Single edits to a minibinder against a DUF4326 protein

The surface that the binder covers is made mostly of loops, with a short helical stretch, and mixes positively charged side chains with nonpolar ones. It belongs to a DUF4326 domain-containing protein from Rhodobacterales. All structures and binding effects described here are computed, not measured.

Target sequence: MSPKRIQMTRQKPWRHEHPDAVIVARPSKWGNPFKIGAARCSRRGGTYLEERVKDAETAVRFFRDMLSYQKRPYPSQEEIAAELRGRDLACWCPLDQPCHADVLLELANRDA

Starting binder, 67 residues: QEEDFEFEEEDYEMLEDMLDIFKEWFEENGLPKSFLKSMSKKNLLIMLIKFKEEDADDAWEFIKKLQ

Backbone model:
């Protein structure tokens, strides 16, 4: 049984069916710092780089870029695998929308 | 109307799933363990909305108003 993304909803307590799922929504350390409408900021020698997140697809793309280039503090690939492998991941995002949890599922469960 | 949120019982049930996450965040930011207990459920839901729709700085500013 492959681990999957779980949508946390107001209408149904999902925890009963997914007791070991990890919440990856902010402010969890697994949260995506790139939310829609916000600027992605980094600091380098006193210079800010700002980019806007226009939609969920962009938020996930920025999240993947952050992990690929380690632009910001975030748990390492080793930590992602050690803590998230084999576990369902819970977030607010509708299941028919892009979500950073999909990236975490991919990275945590891939074979080296 | 700025802080006049209307919440349903389902919203409060959702909050229970987030309590451990909030506890960890409070501890990482230097708040006492009991601070979570001192917050009304309505204010915890407002904090959740701040994290979901805004960022940690906005949530932090909201928390500071409660102290």

Each mutant carries one binder edit and is compared with the incumbent, the best design up to that point.

The first mutant changes E to D at position 13, in helix 1. The starting binder has no reliable placement on the target, so E13 has no assignable contacts. Modeling suggests that affinity stays about the same. The shorter acid leaves the placement unresolved and is not kept.

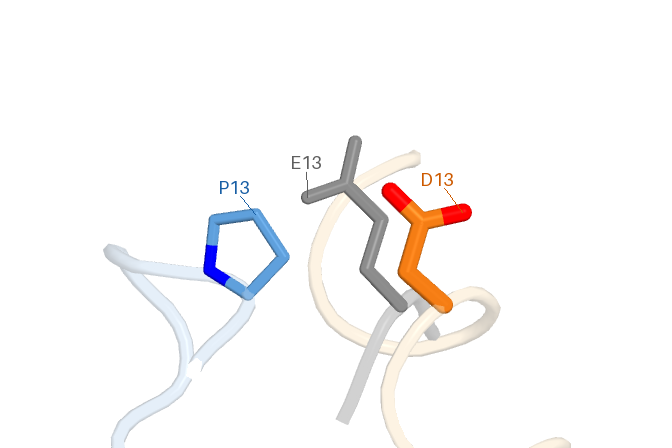
E to D at position 13 near target P13, with the old side chain gray, the new one orange and target residues blue. Throughout, dashed lines are the polar contacts of just the one model drawn; the text counts only contacts that most of the models share.

The next edit is D to Y at position 17, also in helix 1 and without known partners. It makes predicted binding weaker. The placement remains uncertain, so contacts cannot explain the loss, and D17 stays.

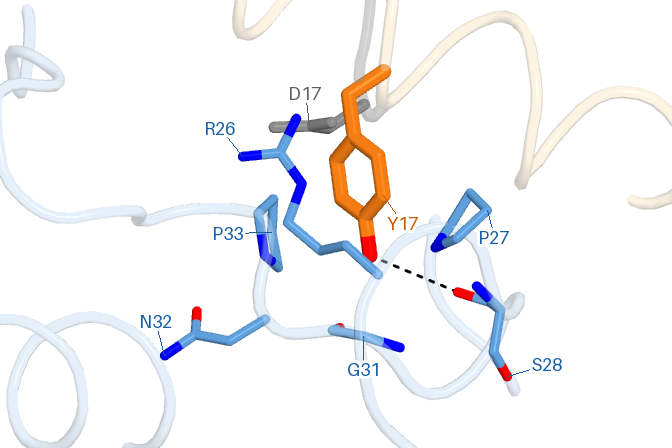
D to Y at position 17, the old binder overlaid on the new pose, with target R26, P27, S28, G31, N32 and P33.

In helix 3, E to D at position 53 shortens another acid whose contacts are unknown. The computed effect is neutral. No dependable binding mode emerges, and the incumbent stands.

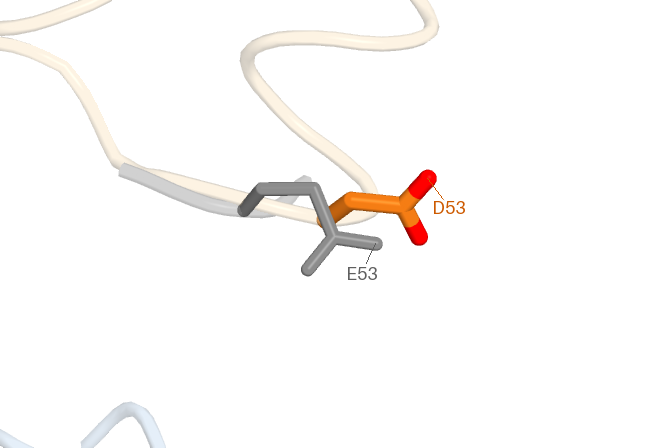
E to D at position 53, with no target residue near enough to draw.

Back in helix 1, M to Y at position 18 replaces a flexible side chain, again without assignable contacts. This mutant is predicted to bind far better and becomes the incumbent. The binder now has a defined position, with Y18 resting against target I23 and hydrogen bonding to target W92. A rigid ring with a polar tip probably anchors the helix in a way methionine cannot.

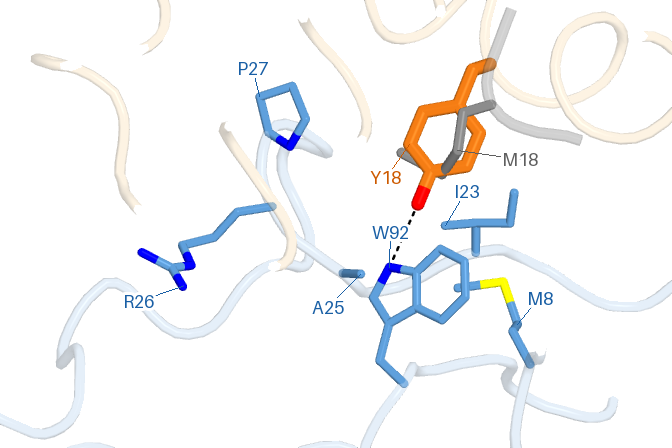
M to Y at position 18, with target M8, I23, A25, R26, P27 and W92.

D to G at position 17 removes a side chain that now forms a salt bridge with target R15 and touches target I23. Modeling suggests a large loss of affinity, so D17 stays. The defined placement disappears. Both tyrosine and glycine give up the negative charge, which may therefore matter here, and glycine could also loosen the helix.

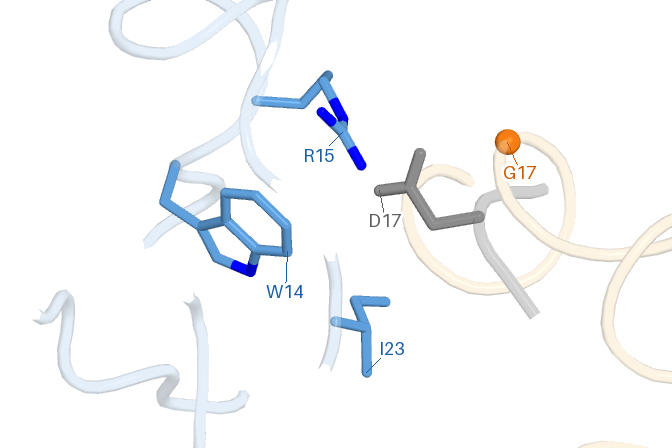
D to G at position 17, overlaid on the earlier pose, with target W14, R15 and I23.

K to E at position 52 reverses the charge of a helix 3 residue lying against target W92. The edit weakens predicted binding and is dropped. E52 still touches W92 and adds a hydrogen bond to target R26 involving the backbone, but binder I49 loses target R10. Matching the target's positive charge is apparently not enough.

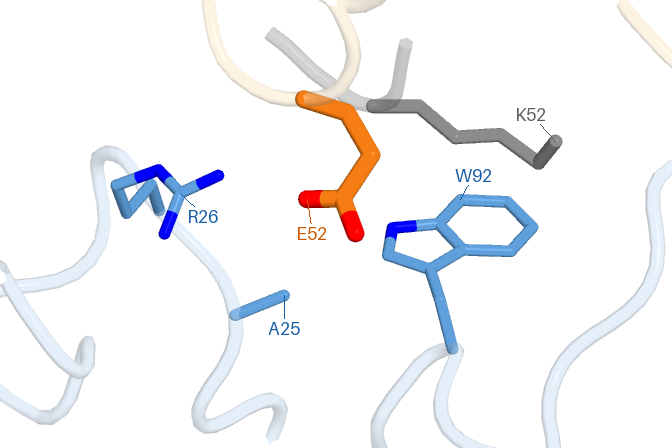
K to E at position 52, with target A25, R26 and W92.

L to G at position 48 strips another helix 3 side chain that contacts target W92. The computed effect is a large reduction in binding, and L48 is retained. The mutant has no reliable placement, probably because it loses nonpolar cover for the tryptophan, helix stability, or both.

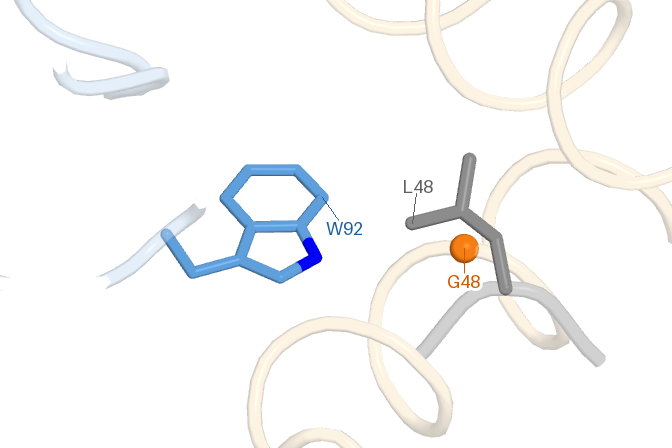
L to G at position 48, with target W92.

K to R at position 52 keeps the positive charge beside target W92. This mutant is expected to bind worse and is set aside. R52 maintains the W92 contact, but binder I49 again parts from target R10. Since replacements of either charge do this, lysine's shape may be what suits the local packing.

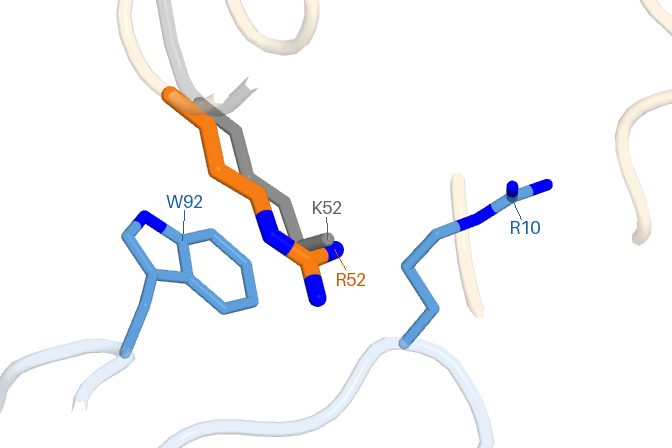
K to R at position 52, with target R10 and W92.

I to V at position 49 trims the helix 3 residue that leans on target R10. Modeling suggests that affinity falls, so I49 stays. Valine makes no lasting target contact, presumably for lack of reach. Binder E10 and D11 pick up target Q11 and R10, respectively, while binder F51 loses target R26.

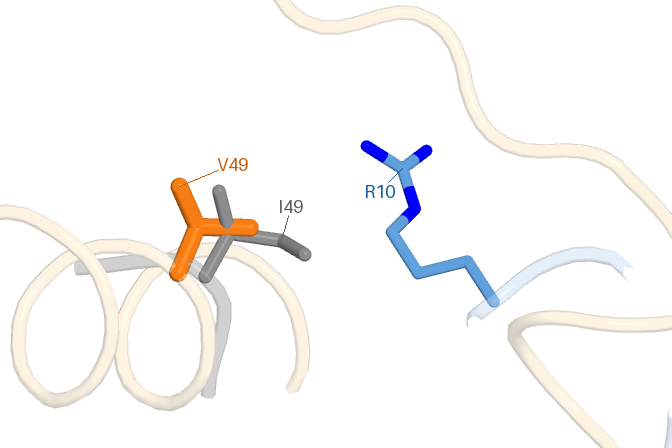
I to V at position 49, with target R10.

E to W at position 54 alters a loop residue that only grazes target R26 and K35. It makes predicted binding much weaker and is discarded. The binder no longer settles in a clear position. The old contacts seem too light to explain this, although a bulky ring may suit these basic neighbors less than an acid does.

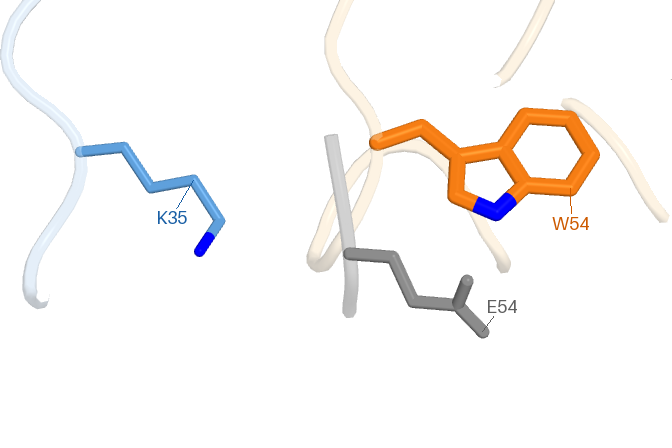
E to W at position 54, overlaid on the earlier pose, with target K35.

E to G at position 10 removes a helix 1 side chain that rests against target P13. The computed effect is an improvement, and this mutant becomes the incumbent. G10 forms a backbone-to-backbone hydrogen bond with target R10. Binder E8 gains target R10 and Q11 and binder E9 takes over target P13, although binder F51 loses target R26. Glycine probably lets the two main chains approach more closely.

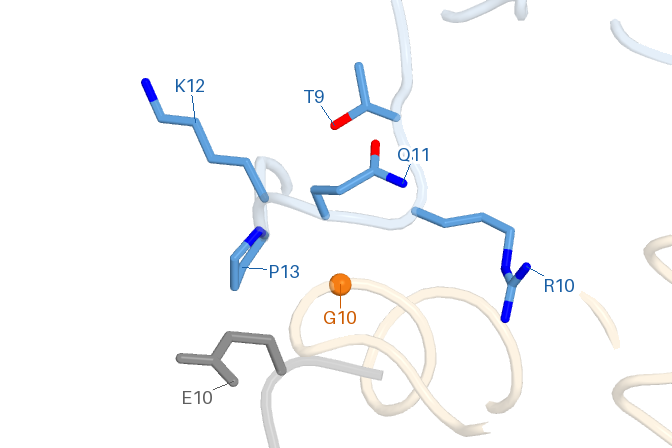
E to G at position 10, with target T9, R10, Q11, K12 and P13.

E to D at position 8 shortens the loop residue now touching target R10 and Q11. The mutant is predicted to bind worse and is not kept. D8 holds no persistent contact. Binder F7 gains target R10, but the G10 backbone bond goes, as do the contacts of binder E9 with target P13 and binder D11 with target R10. Aspartate seems too short to hold this segment in place.

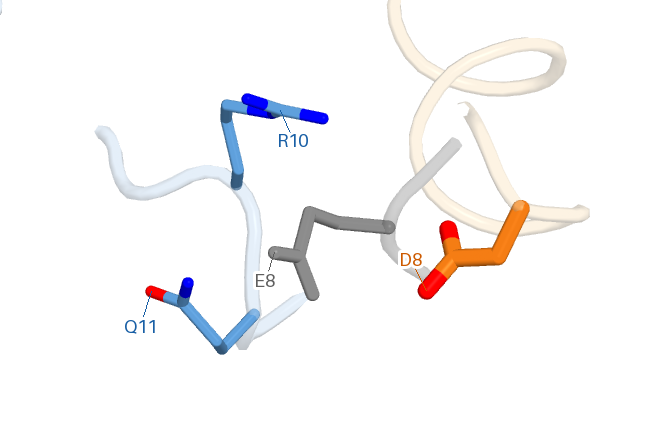
E to D at position 8, with target R10 and Q11.

E to K at position 8 places a positive charge at the same site, beside target R10 and Q11. Modeling suggests that affinity is roughly retained, and E8 stays. K8 still lies along R10 despite their like charges. Together with the aspartate result, this suggests that length matters more than charge here.

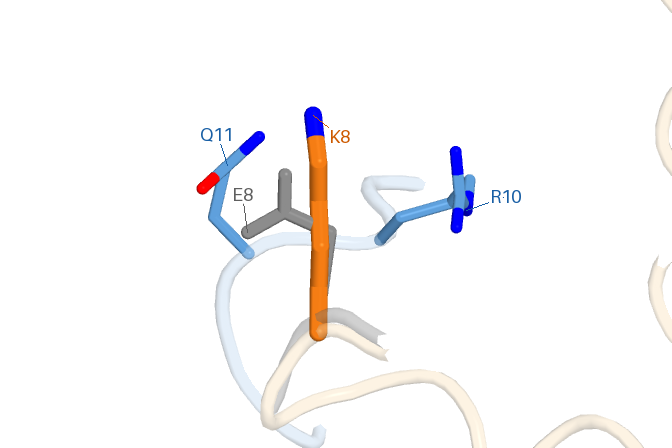
E to K at position 8, with target R10 and Q11.

E to D at position 13 is tried again, now that E13 touches target R15 and hydrogen bonds to target H16. It makes predicted binding weaker and is dropped. D13 contacts target P13, W14 and R15 and bonds to the backbone of the latter two, while binder M14, Y18 and L45 gain contacts. These additions do not explain the decline, but the missing H16 bond may. The earlier neutral result plausibly reflects a binder with no settled interface to disturb.

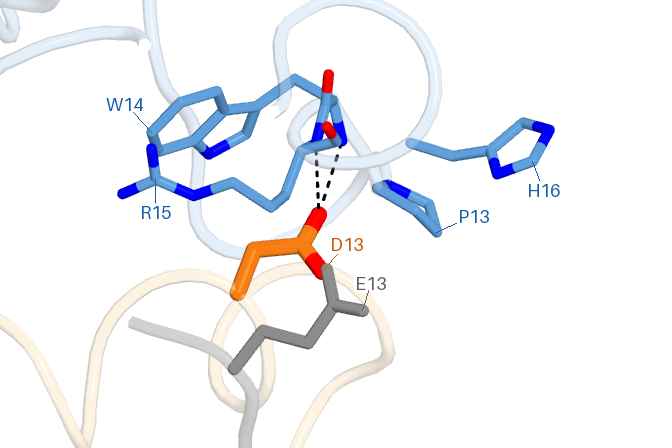
E to D at position 13, with target P13, W14, R15 and H16.

A to D at position 56 puts an acid in helix 4, where alanine has no regular target contact. The computed effect is an improvement, giving a new incumbent. D56 forms a salt bridge with target R26, and so does binder E54. Binder F51 regains R26, and binder E8 hydrogen bonds to target Q11. The paired acids probably hold the arginine where the phenylalanine can meet it.

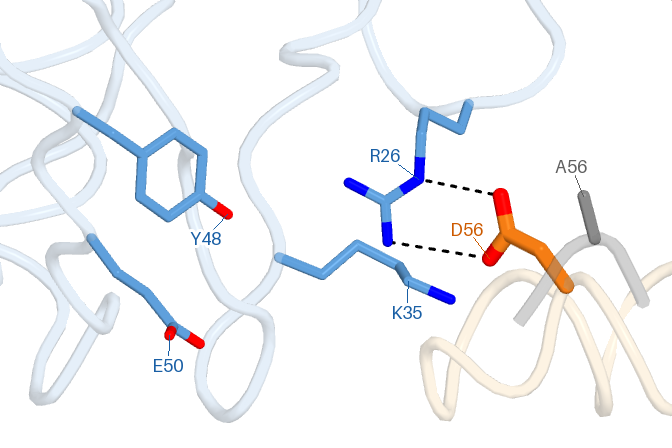
A to D at position 56, with target R26, K35, Y48 and E50.

F to L at position 51 replaces the helix 3 ring that lies against target R26 and P27. This mutant is predicted to bind far worse, so F51 stays. Leucine keeps only P27. Binder D11 and E13 gain hydrogen bonds to the target backbone, but binder E8 loses its bonds to target R10 and Q11, and binder M14 loses R10. A broad aromatic face likely supports R26 and the wider pose better than leucine can.

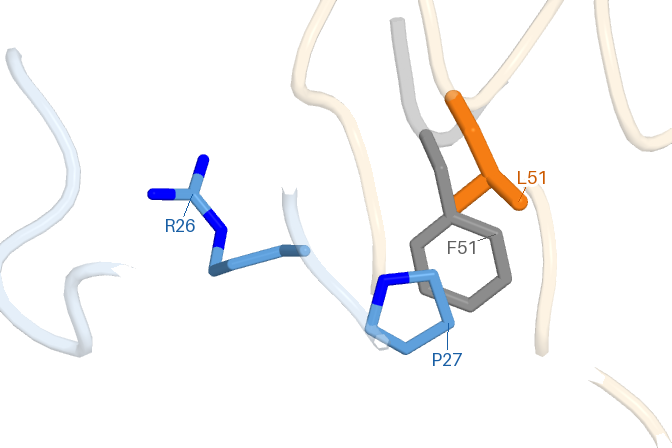
F to L at position 51, with target R26 and P27.

The best design overall carries M to Y at position 18, E to G at position 10 and A to D at position 56. It is predicted to bind far better than the start, with a confidently modeled interface.

Final binder: QEEDFEFEEGDYEMLEDYLDIFKEWFEENGLPKSFLKSMSKKNLLIMLIKFKEEDDDDAWEFIKKLQ

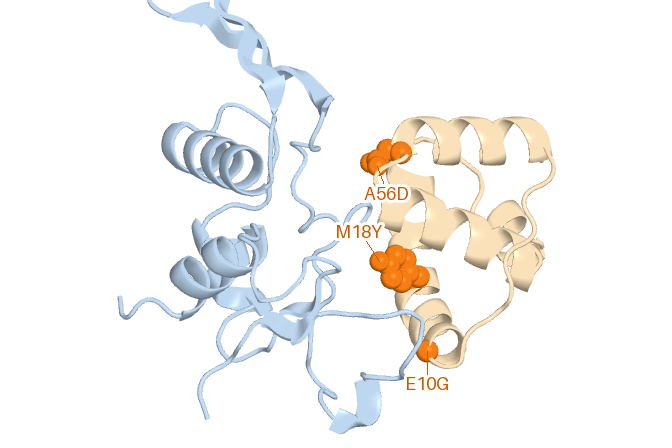
The final complex, with the target pale blue, the binder pale orange and the changed side chains as orange spheres.

For this target, the predictions favor a nonpolar center bordered by well-placed acids. At the center, the binder needs a hydrogen-bonding ring at 18 for target I23 and W92, leucine at 48 and lysine at 52 against W92, isoleucine at 49 for target R10, and an aromatic ring at 51 for target R26 and P27. Binder M14, I21, F22 and W25 add nonpolar contact, although no mutant tests them.

Around that center, the models favor binder D17 for target R15, E54 and D56 for target R26, and E13 over a shorter acid. Near target R10, they prefer glycine at binder position 10 and a long side chain at 8. They argue against shrinking the nonpolar contacts, removing the acid at 17, placing tryptophan at 54, or choosing residues by charge alone.